Q: What is the starting design, and how does it sit? The target is phosphoribosylpyrophosphate synthetase from Fulvivirga, and the binder is a nanobody.

Target sequence: MAIHNLKPMSEVMEDLKNEGYATDFNFRNNELHNDDNGKVFKPAEVTVKEEYRFEGETNPGDSNILYVIETTSGDKGILINAYGADADVDLEEFLKGAQHEDHEYKS

Starting nanobody: EVQLVESGGGLVQPGGSLRLSCAASGRSFNFLVMAWYRQAPGKGRELVAGIKILGRTNYADSVKGRFTISRDNAKNTLYLQMNSLRPEDTAVYYCAAELTGRYHGPPYDEDFYRYWGQGTLVTVSS

Modelled complex:
């Protein structure tokens, strides 16, 4: 059945791309990577602008958090933790060290 | 959990075109990083093209300008449009995928992808 009042993740990602968040960042080796340009970022260089939470109704593997990210170098993109209950603990620790903007609205 | 099924292979003359499809199931398509690989007889498997979840693409030099990778998230399908085909494009073509946020090492290495289809044969011959 349809998710109440929530945009599909594909629509959120398209909107963000149109707003300039066009990089999908990758987390590995305890660092944030932009593999499009080869840049690597530590937590102090990362700002989480927003978070969107998407819950799978029939597939637990569809539960995820989408983080909207800007870096000190001006790179803009997203990062997805595609696994809710088994989320990457190292990624969560990395994001605790990053800067976070305070927004009223999160999905 | 992710199953991939390729289709669209066949026999085609040099200069011709084919479109390959890869149907994905398991309801995780929106966050799959996907690619097409190919393996010619007697050769190792090589990257043809990759596509990330926001649509950024990457192509092997040998196919740039002739092949186009694309995805349709509504249909859970990855495509490879192959134009101006040459005999050296003859190979078994494989669809490959991995969930974003779950990987080791650089993307587009063969070991990056956990999920693979069984392949579809493309033969380019007069």
């Amino acid at each position: 059945m349809a998710i109440h009042n929530l945009k599909p993740m594909s629509e959120v990602m398209e909107d963000l791309k149109n707003e300039g968040y066009a990089t999908d960042f990758n987390f590995r080796n305890n660092e944030l990577h932009n593999d499009d340009n080869g840049k690597v970022f530590k937590p102090a260089e990362v700002t989480v602008k927003e978070e969107y939470r998407f819950e799978g109704e029939t597939n637990p593997g569809d539960s995820n958090i989408l983080y909207v990210i800007e870096t000190t170098s001006g790179d803009k993109g997203i990062l997805i933790n595609a696994y809710g209950a088994d989320a990457d603990v190292d990624l969560e620790e990395f994001l605790k060290g990053a800067q976070h903007e305070d927004h009223e609205y999160k999905s | 959990e992710v199953q991939l099924v390729e289709s669209g292979g066949g026999l085609v003359q040099p200069g011709g075109s084919l479109r390959l499809s890869c149907a994905a199931s398991g309801r995780s398509f929106n966050f799959l990083v996907m690619a097409w690989y190919r393996q010619a007889p007697g050769k190792g498997r090589e990257l043809v093209a990759g596509i990330k979840i926001l649509g950024r693409t990457n192509y092997a030099d040998s196919v740039k300008g002739r092949f186009t990778i694309s995805r349709d998230n509504a249909k859970n399908t990855l495509y490879l449009q192959m134009n101006s085909l040459r005999p050296e494009d003859t190979a078994v073509y494989y669809c490959a995928a991995e969930l974003t946020g779950r990987y080791h090492g650089p993307p587009y290495d063969e070991d990056f992808y956990r999920y693979w289809g069984q392949g579809t044969l493309v033969t380019v011959s007069s």

A: All structures and outcomes here come from computation, and none reflects a measured affinity. Residues are numbered sequentially along each chain, not by an antibody scheme.

In CDR2, binder I53 and L54 lie against a patch that includes target M13, D24, I78 and I80, while binder K52 meets target D24 and binder R56 pairs with target D36. In CDR1, binder F31 rests on target M9 and N64. CDR3 reaches target N26, R28, D35, I80 and Y83. This is the first baseline, and a design replaces it only if predicted to bind more tightly.

Q: What does F31P do in CDR1, where the phenylalanine touches target M9 and N64?

A: Predicted binding stays about the same, so the baseline stands. The proline has no lasting contact with the target, and the nanobody adopts a different pose. The comparison therefore says little about what this position needs in the original pose.

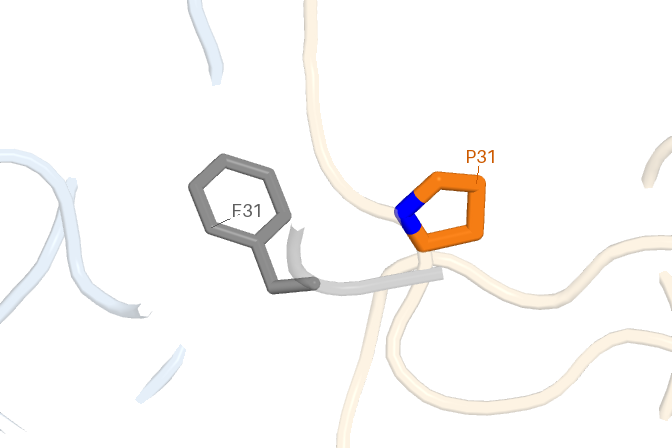
F31P, with the old binder laid onto the new pose; close-ups show old side chains in gray, new ones in orange and target residues in blue, though none is near enough here. Here and below, any dashes link polar atoms that lie close in one sampled model; only those that persist from model to model count as bonds in the text.

Q: Binder I53 in CDR2 touches target M13, D24 and I80, and its backbone hydrogen-bonds to D24. What about I53K?

A: This change is predicted to impair binding and is dropped. No reliable pose emerges, so there are no new contacts to read. A plausible cause is the cost of putting a charge among the target's hydrophobic side chains, even with an aspartate nearby.

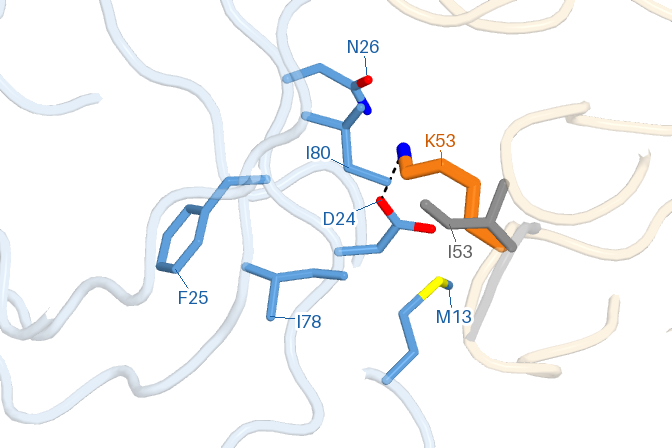
I53K beside target M13, D24, F25, N26, I78 and I80.

Q: And I53F, which puts an aromatic ring in place of that same isoleucine?

A: The design is expected to be a weaker binder, and I53 stays. Its placement is again uncertain. Hydrophobicity alone seems insufficient here, perhaps because a large, rigid ring does not fit the available space.

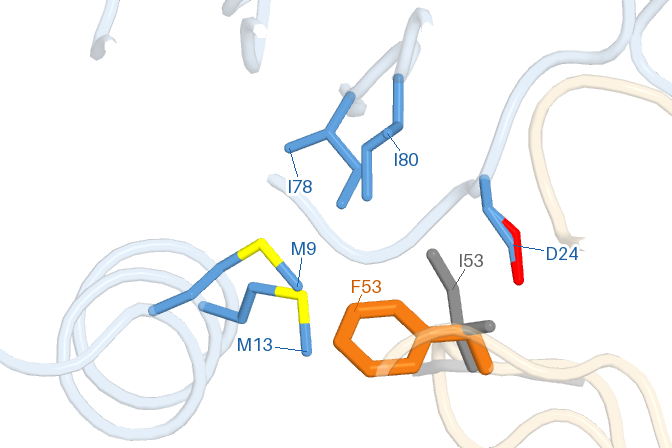
I53F laid onto the earlier design's pose, with target M9, M13, D24, I78 and I80.

Q: Binder L54 lies against target M13, A22, T23, D24 and I78, with a backbone hydrogen bond to target K17. How does L54N fare?

A: It is predicted to bind far more weakly, so the leucine remains. The variant has no dependable pose. Asparagine is close to leucine in size, but its amide needs hydrogen-bond partners that methionine, alanine and isoleucine side chains supply poorly, which may explain the loss.

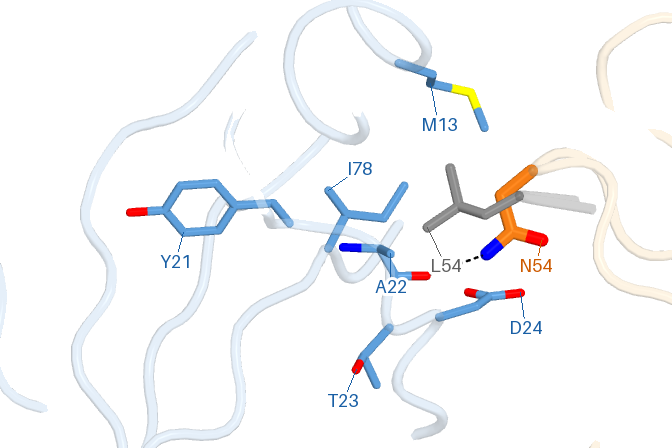
L54N with target M13, Y21, A22, T23, D24 and I78.

Q: Back in CDR1, what if the phenylalanine on target M9 and N64 becomes leucine, F31L?

A: F31L is predicted to improve binding and enters the baseline. The leucine keeps target M9 and reaches target I80 in place of N64. Elsewhere, binder I53 gives up target I80, and binder P106 gains target R28. A smaller aliphatic side chain probably fits better between the methionine and isoleucine than the ring does.

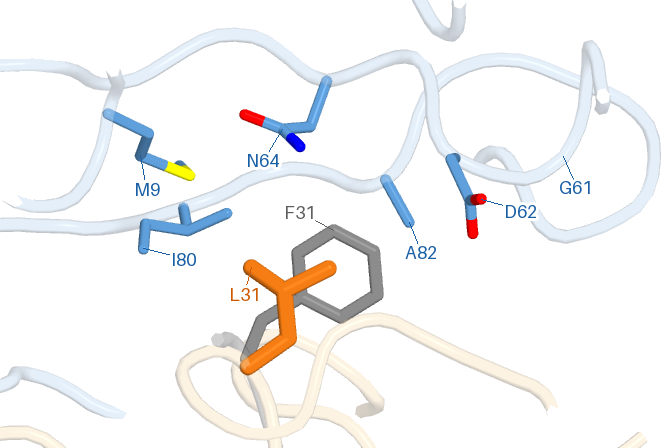
F31L among target M9, G61, D62, N64, I80 and A82.

Q: In CDR3, binder P107 leans on target D35. What comes of P107S?

A: Binding is expected to be much the same, and the change is not kept. The serine only grazes D35. Binder R27 and E98 gain hydrogen bonds to target A82 and Y83, respectively, and binder I53 regains target I80, while binder K52 loses a salt bridge to target D24. These shifts may offset one another.

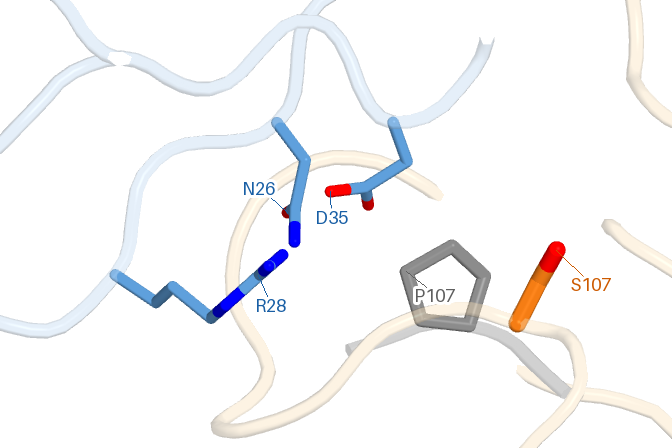
P107S near target N26, R28 and D35.

Q: What about R27T/N30M/T100L/G105W? Binder R27 hydrogen-bonds to the backbone of target G61 and pairs with target D62, and binder T100 touches target I80. Binder N30 brushes target M9, S10 and M13, as binder G105 does target N26 and R28.

A: Together they leave predicted binding about level, so the baseline holds. Binder T27 loses the arginine's bonds and only skims target E57 and T58. Binder M30 settles on target M9 and S10, binder L100 moves to target D24 and F25, and the backbone of binder W105 bonds to target N26. Gains may balance losses, but no single change can be judged.

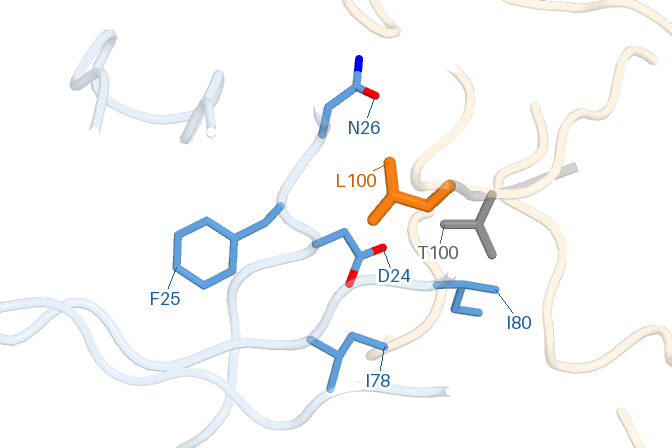
T100L with target D24, F25, N26, I78 and I80.

Q: Binder I53 now touches target M13 and D24, with its backbone bond to D24. What does I53L do?

A: This design is predicted to bind more tightly and becomes the baseline, carrying F31L/I53L. The leucine keeps both interactions with target D24 but leaves M13. Binder L54 gains a backbone hydrogen bond to D24 and binder L31 reaches target D62, although a few other contacts disappear. Moving the side chain's branch point may let the loop settle better, without lysine's charge or phenylalanine's bulk.

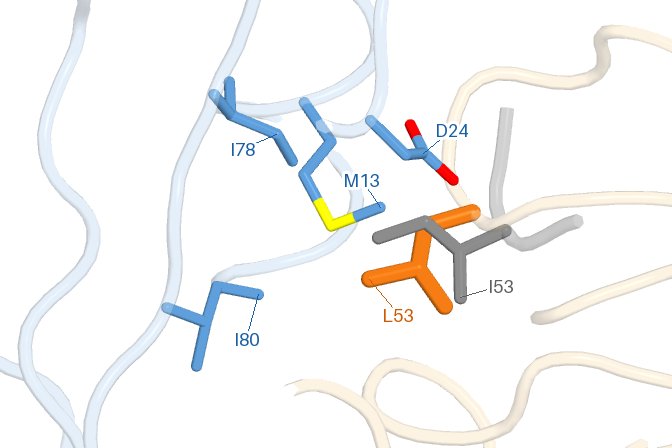
I53L against target M13, D24, I78 and I80.

Q: Next door, binder K52 rests on target D24 and forms a salt bridge with target D36. How does K52T compare?

A: Weaker binding is predicted, and the baseline keeps its lysine. The threonine hydrogen-bonds to target D24, but the salt bridge is gone, and binder L53 loses both its packing and its backbone bond to D24. The new bond apparently does not repay those losses.

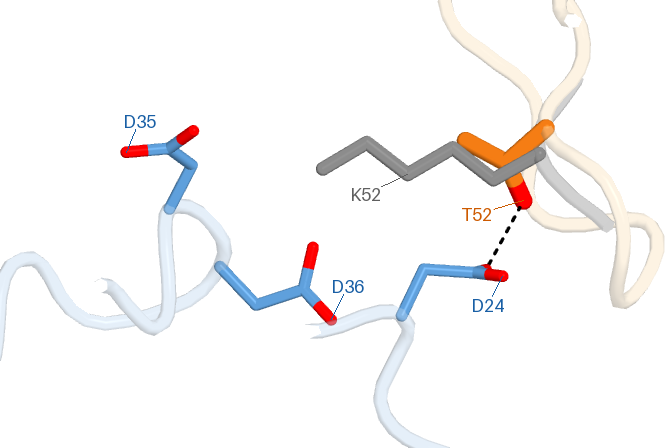
K52T beside target D24, D35 and D36.

Q: Binder P106 has only glancing contact with target R28. What happens with P106G?

A: The prediction is essentially unchanged, and the proline stays. The glycine sits loosely by target R28 and D35, while binder R27 gains contact with target G61. The proline ring seems to contribute little in this baseline.

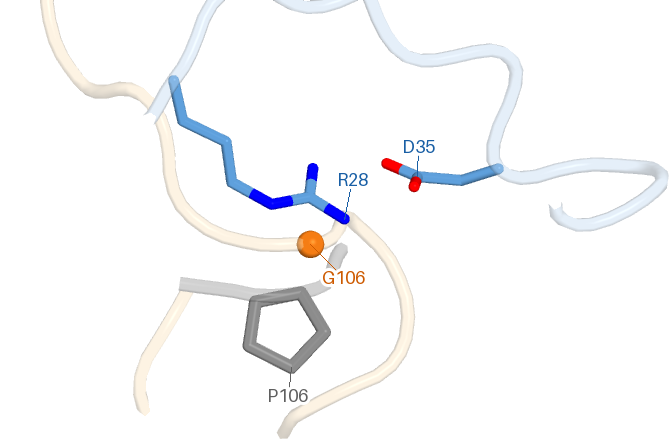
P106G near target R28 and D35.

Q: How about N30I/K52T/T100A/R102K? Binder N30 lies on target M9, S10 and M13, binder K52 on target D24 and D36, and binder T100 on target I80. Binder R102 just brushes target G61, A82 and D86.

A: The combination is expected to be a stronger binder, and all four changes join the baseline. Binder I30 lies against target M9 and S10, binder T52 against target D24, and binder A100 against target I80. Binder K102 makes a salt bridge with target D88.

That charge pair and a more hydrophobic partner for the methionine are plausible contributors, but neither is isolated. Since K52T alone is predicted to impair binding, its companions may either outweigh its cost or alter its surroundings.

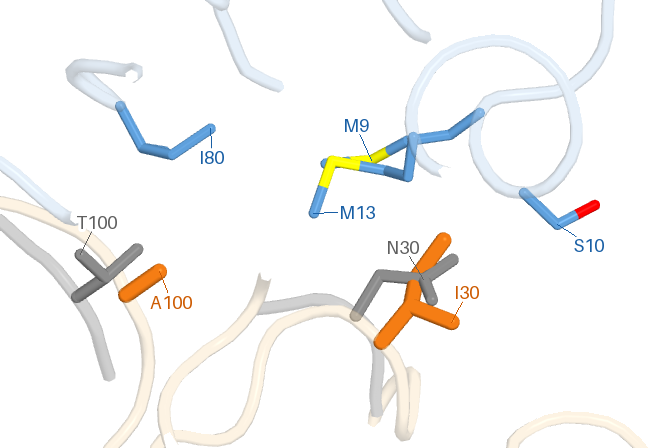
N30I and T100A with target M9, S10, M13 and I80.

Q: Binder E98 in CDR3 has no persistent contact with the target. What does E98Q do?

A: It is predicted to bind about as tightly, so it is not carried forward. The glutamine finds no steady partner either, suggesting that this charge matters little to the interface.

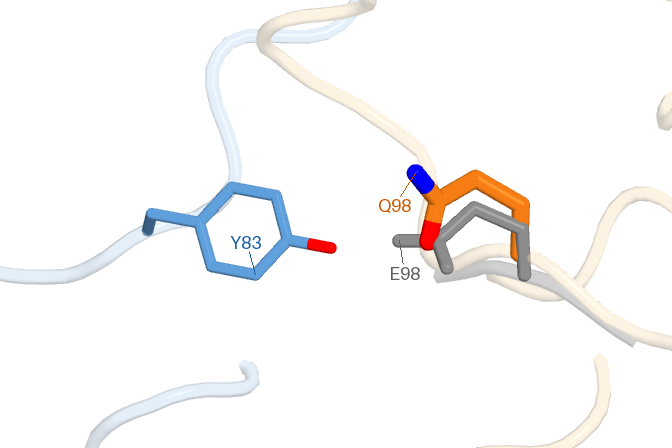
E98Q with target Y83.

Q: And S28G/L31K/L54F/G105T? Binder S28 touches and hydrogen-bonds to target D62, and binder L31 touches target M9 and D62. Binder L54 sits among target M13, K17, Y21, A22 and I78, and the backbone of binder G105 bonds to target N26.

A: This set is predicted to impair binding severely and is discarded. The pose shifts, binder G28 and T105 have no stable contacts, and binder R27 loses target N59 and G61. Binder K31 keeps only target M9, while binder F54 still covers much of the leucine's patch. Loosening of CDR1 may be a large part of the cost, though it cannot be assigned to one change.

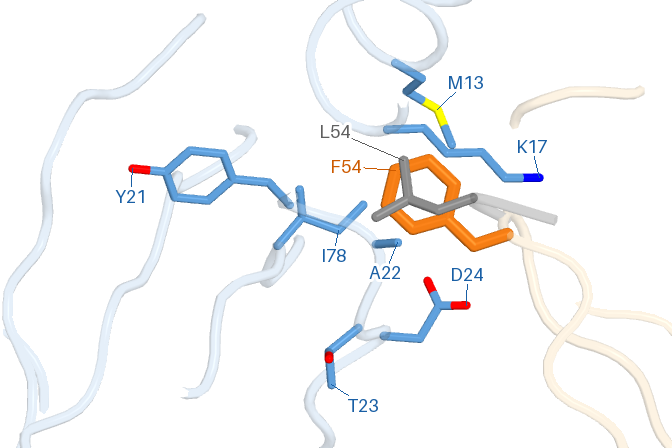
L54F among target M13, K17, Y21, A22, T23, D24 and I78.

Q: Binder R56 in CDR2 lies against target D36 and forms a salt bridge with it. What is the effect of R56Q?

A: The nanobody is predicted to bind more weakly, so R56 is retained. The glutamine turns to target T23 and hydrogen-bonds to the backbone of target D24. Binder L54 gains contacts, while binder K102 loses its packing against target D88. Neutral contacts appear to be a poor substitute for the charge pair on this acidic surface.

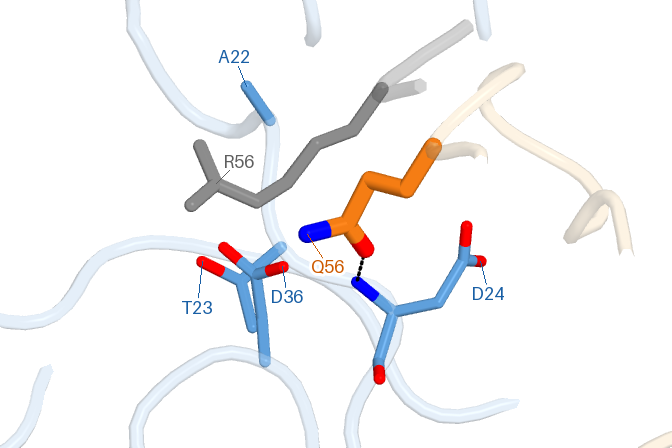
R56Q with target A22, T23, D24 and D36.

Q: What of R56S/H104N/P106G/P107I? Besides the arginine paired with target D36, it alters binder H104, which grazes target R28, and two prolines resting on target D35.

A: A weaker binder is expected, and the baseline is unchanged. Binder S56 hydrogen-bonds to target D36 and binder I107 keeps target D35, but binder N104 and G106 make little or no contact. Binder L53 and G105 lose their backbone bonds to the target. The missing salt bridge fits the R56Q result, although the CDR3 changes could also contribute.

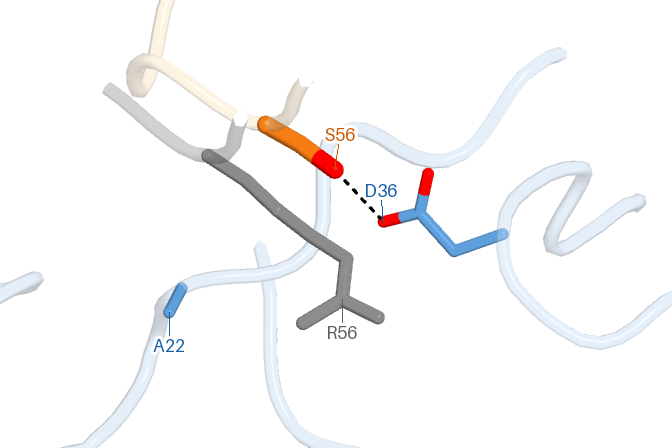
R56S beside target A22 and D36.

Q: With binder L31 touching target M9 and D62, how does L31Q do?

A: The change is predicted to impair binding, and leucine stays. The glutamine still meets target M9 and adds a hydrogen bond to the backbone of target D62, while binder G105 loses its bond to target N26. Stripping water from an amide beside the methionine may cost more than the new bond returns.

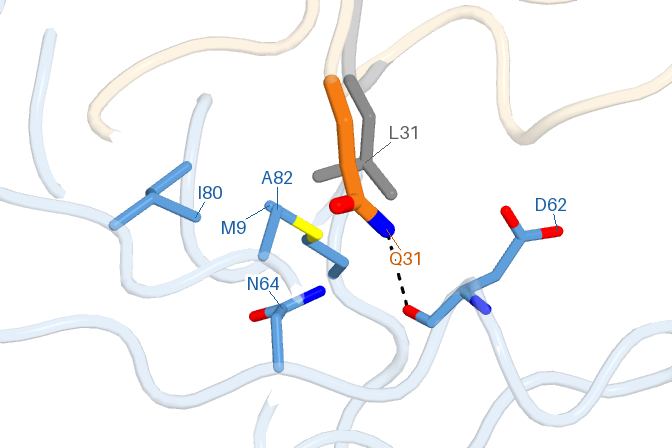
L31Q among target M9, D62, N64, I80 and A82.

Q: What does L54A do, given that the leucine contacts target M13, K17, Y21, A22 and I78?

A: It is predicted to bind more weakly and is not adopted. The alanine makes a backbone hydrogen bond to target D24 but keeps none of the leucine's packing. A methyl group is probably too short to fill the patch. Together with L54N, this suggests that both size and hydrophobicity matter here.

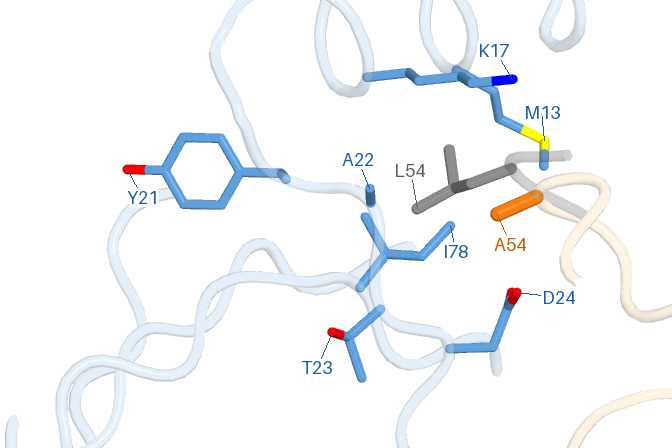
L54A with target M13, K17, Y21, A22, T23, D24 and I78.

Q: Which design comes out best overall?

A: It is the baseline carrying N30I/F31L/K52T/I53L/T100A/R102K. It is predicted to bind far more tightly than the start, with moderate confidence in the modelled interface.

Final nanobody: EVQLVESGGGLVQPGGSLRLSCAASGRSFILLVMAWYRQAPGKGRELVAGITLLGRTNYADSVKGRFTISRDNAKNTLYLQMNSLRPEDTAVYYCAAELAGKYHGPPYDEDFYRYWGQGTLVTVSS

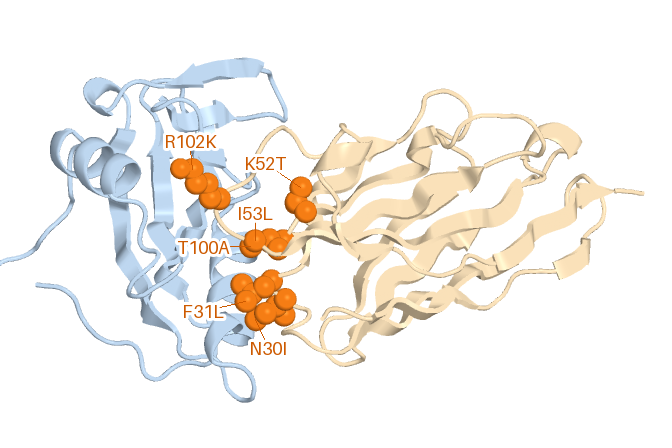
The final complex, with the target in pale blue, the binder in pale orange and side chains that differ from the start as orange spheres.

Q: What does this target want from a binder?

A: The predictions favor medium-sized aliphatic side chains over the hydrophobic surface around target M9, M13 and I78. Leucine is the preferred residue among those tried at binder positions 31, 53 and 54, and binder I30 adjoins them on target M9. Around that center, they favor positive charges facing aspartates. Binder R56 with target D36 has the clearest support, while the evidence for binder R27 with target D62 and binder K102 with target D88 is less direct. Backbone hydrogen bonds from binder S28, L53 and G105 to target D62, D24 and N26, respectively, complete the interface.

The predictions argue against glutamine at binder position 31, lysine or phenylalanine at 53, a small or polar residue at 54, and removing the charge at 56. Binder positions 98, 106 and 107 appear tolerant of the single changes tried. An added hydrogen bond is not expected to make up for a lost salt bridge or a well-fitted leucine here.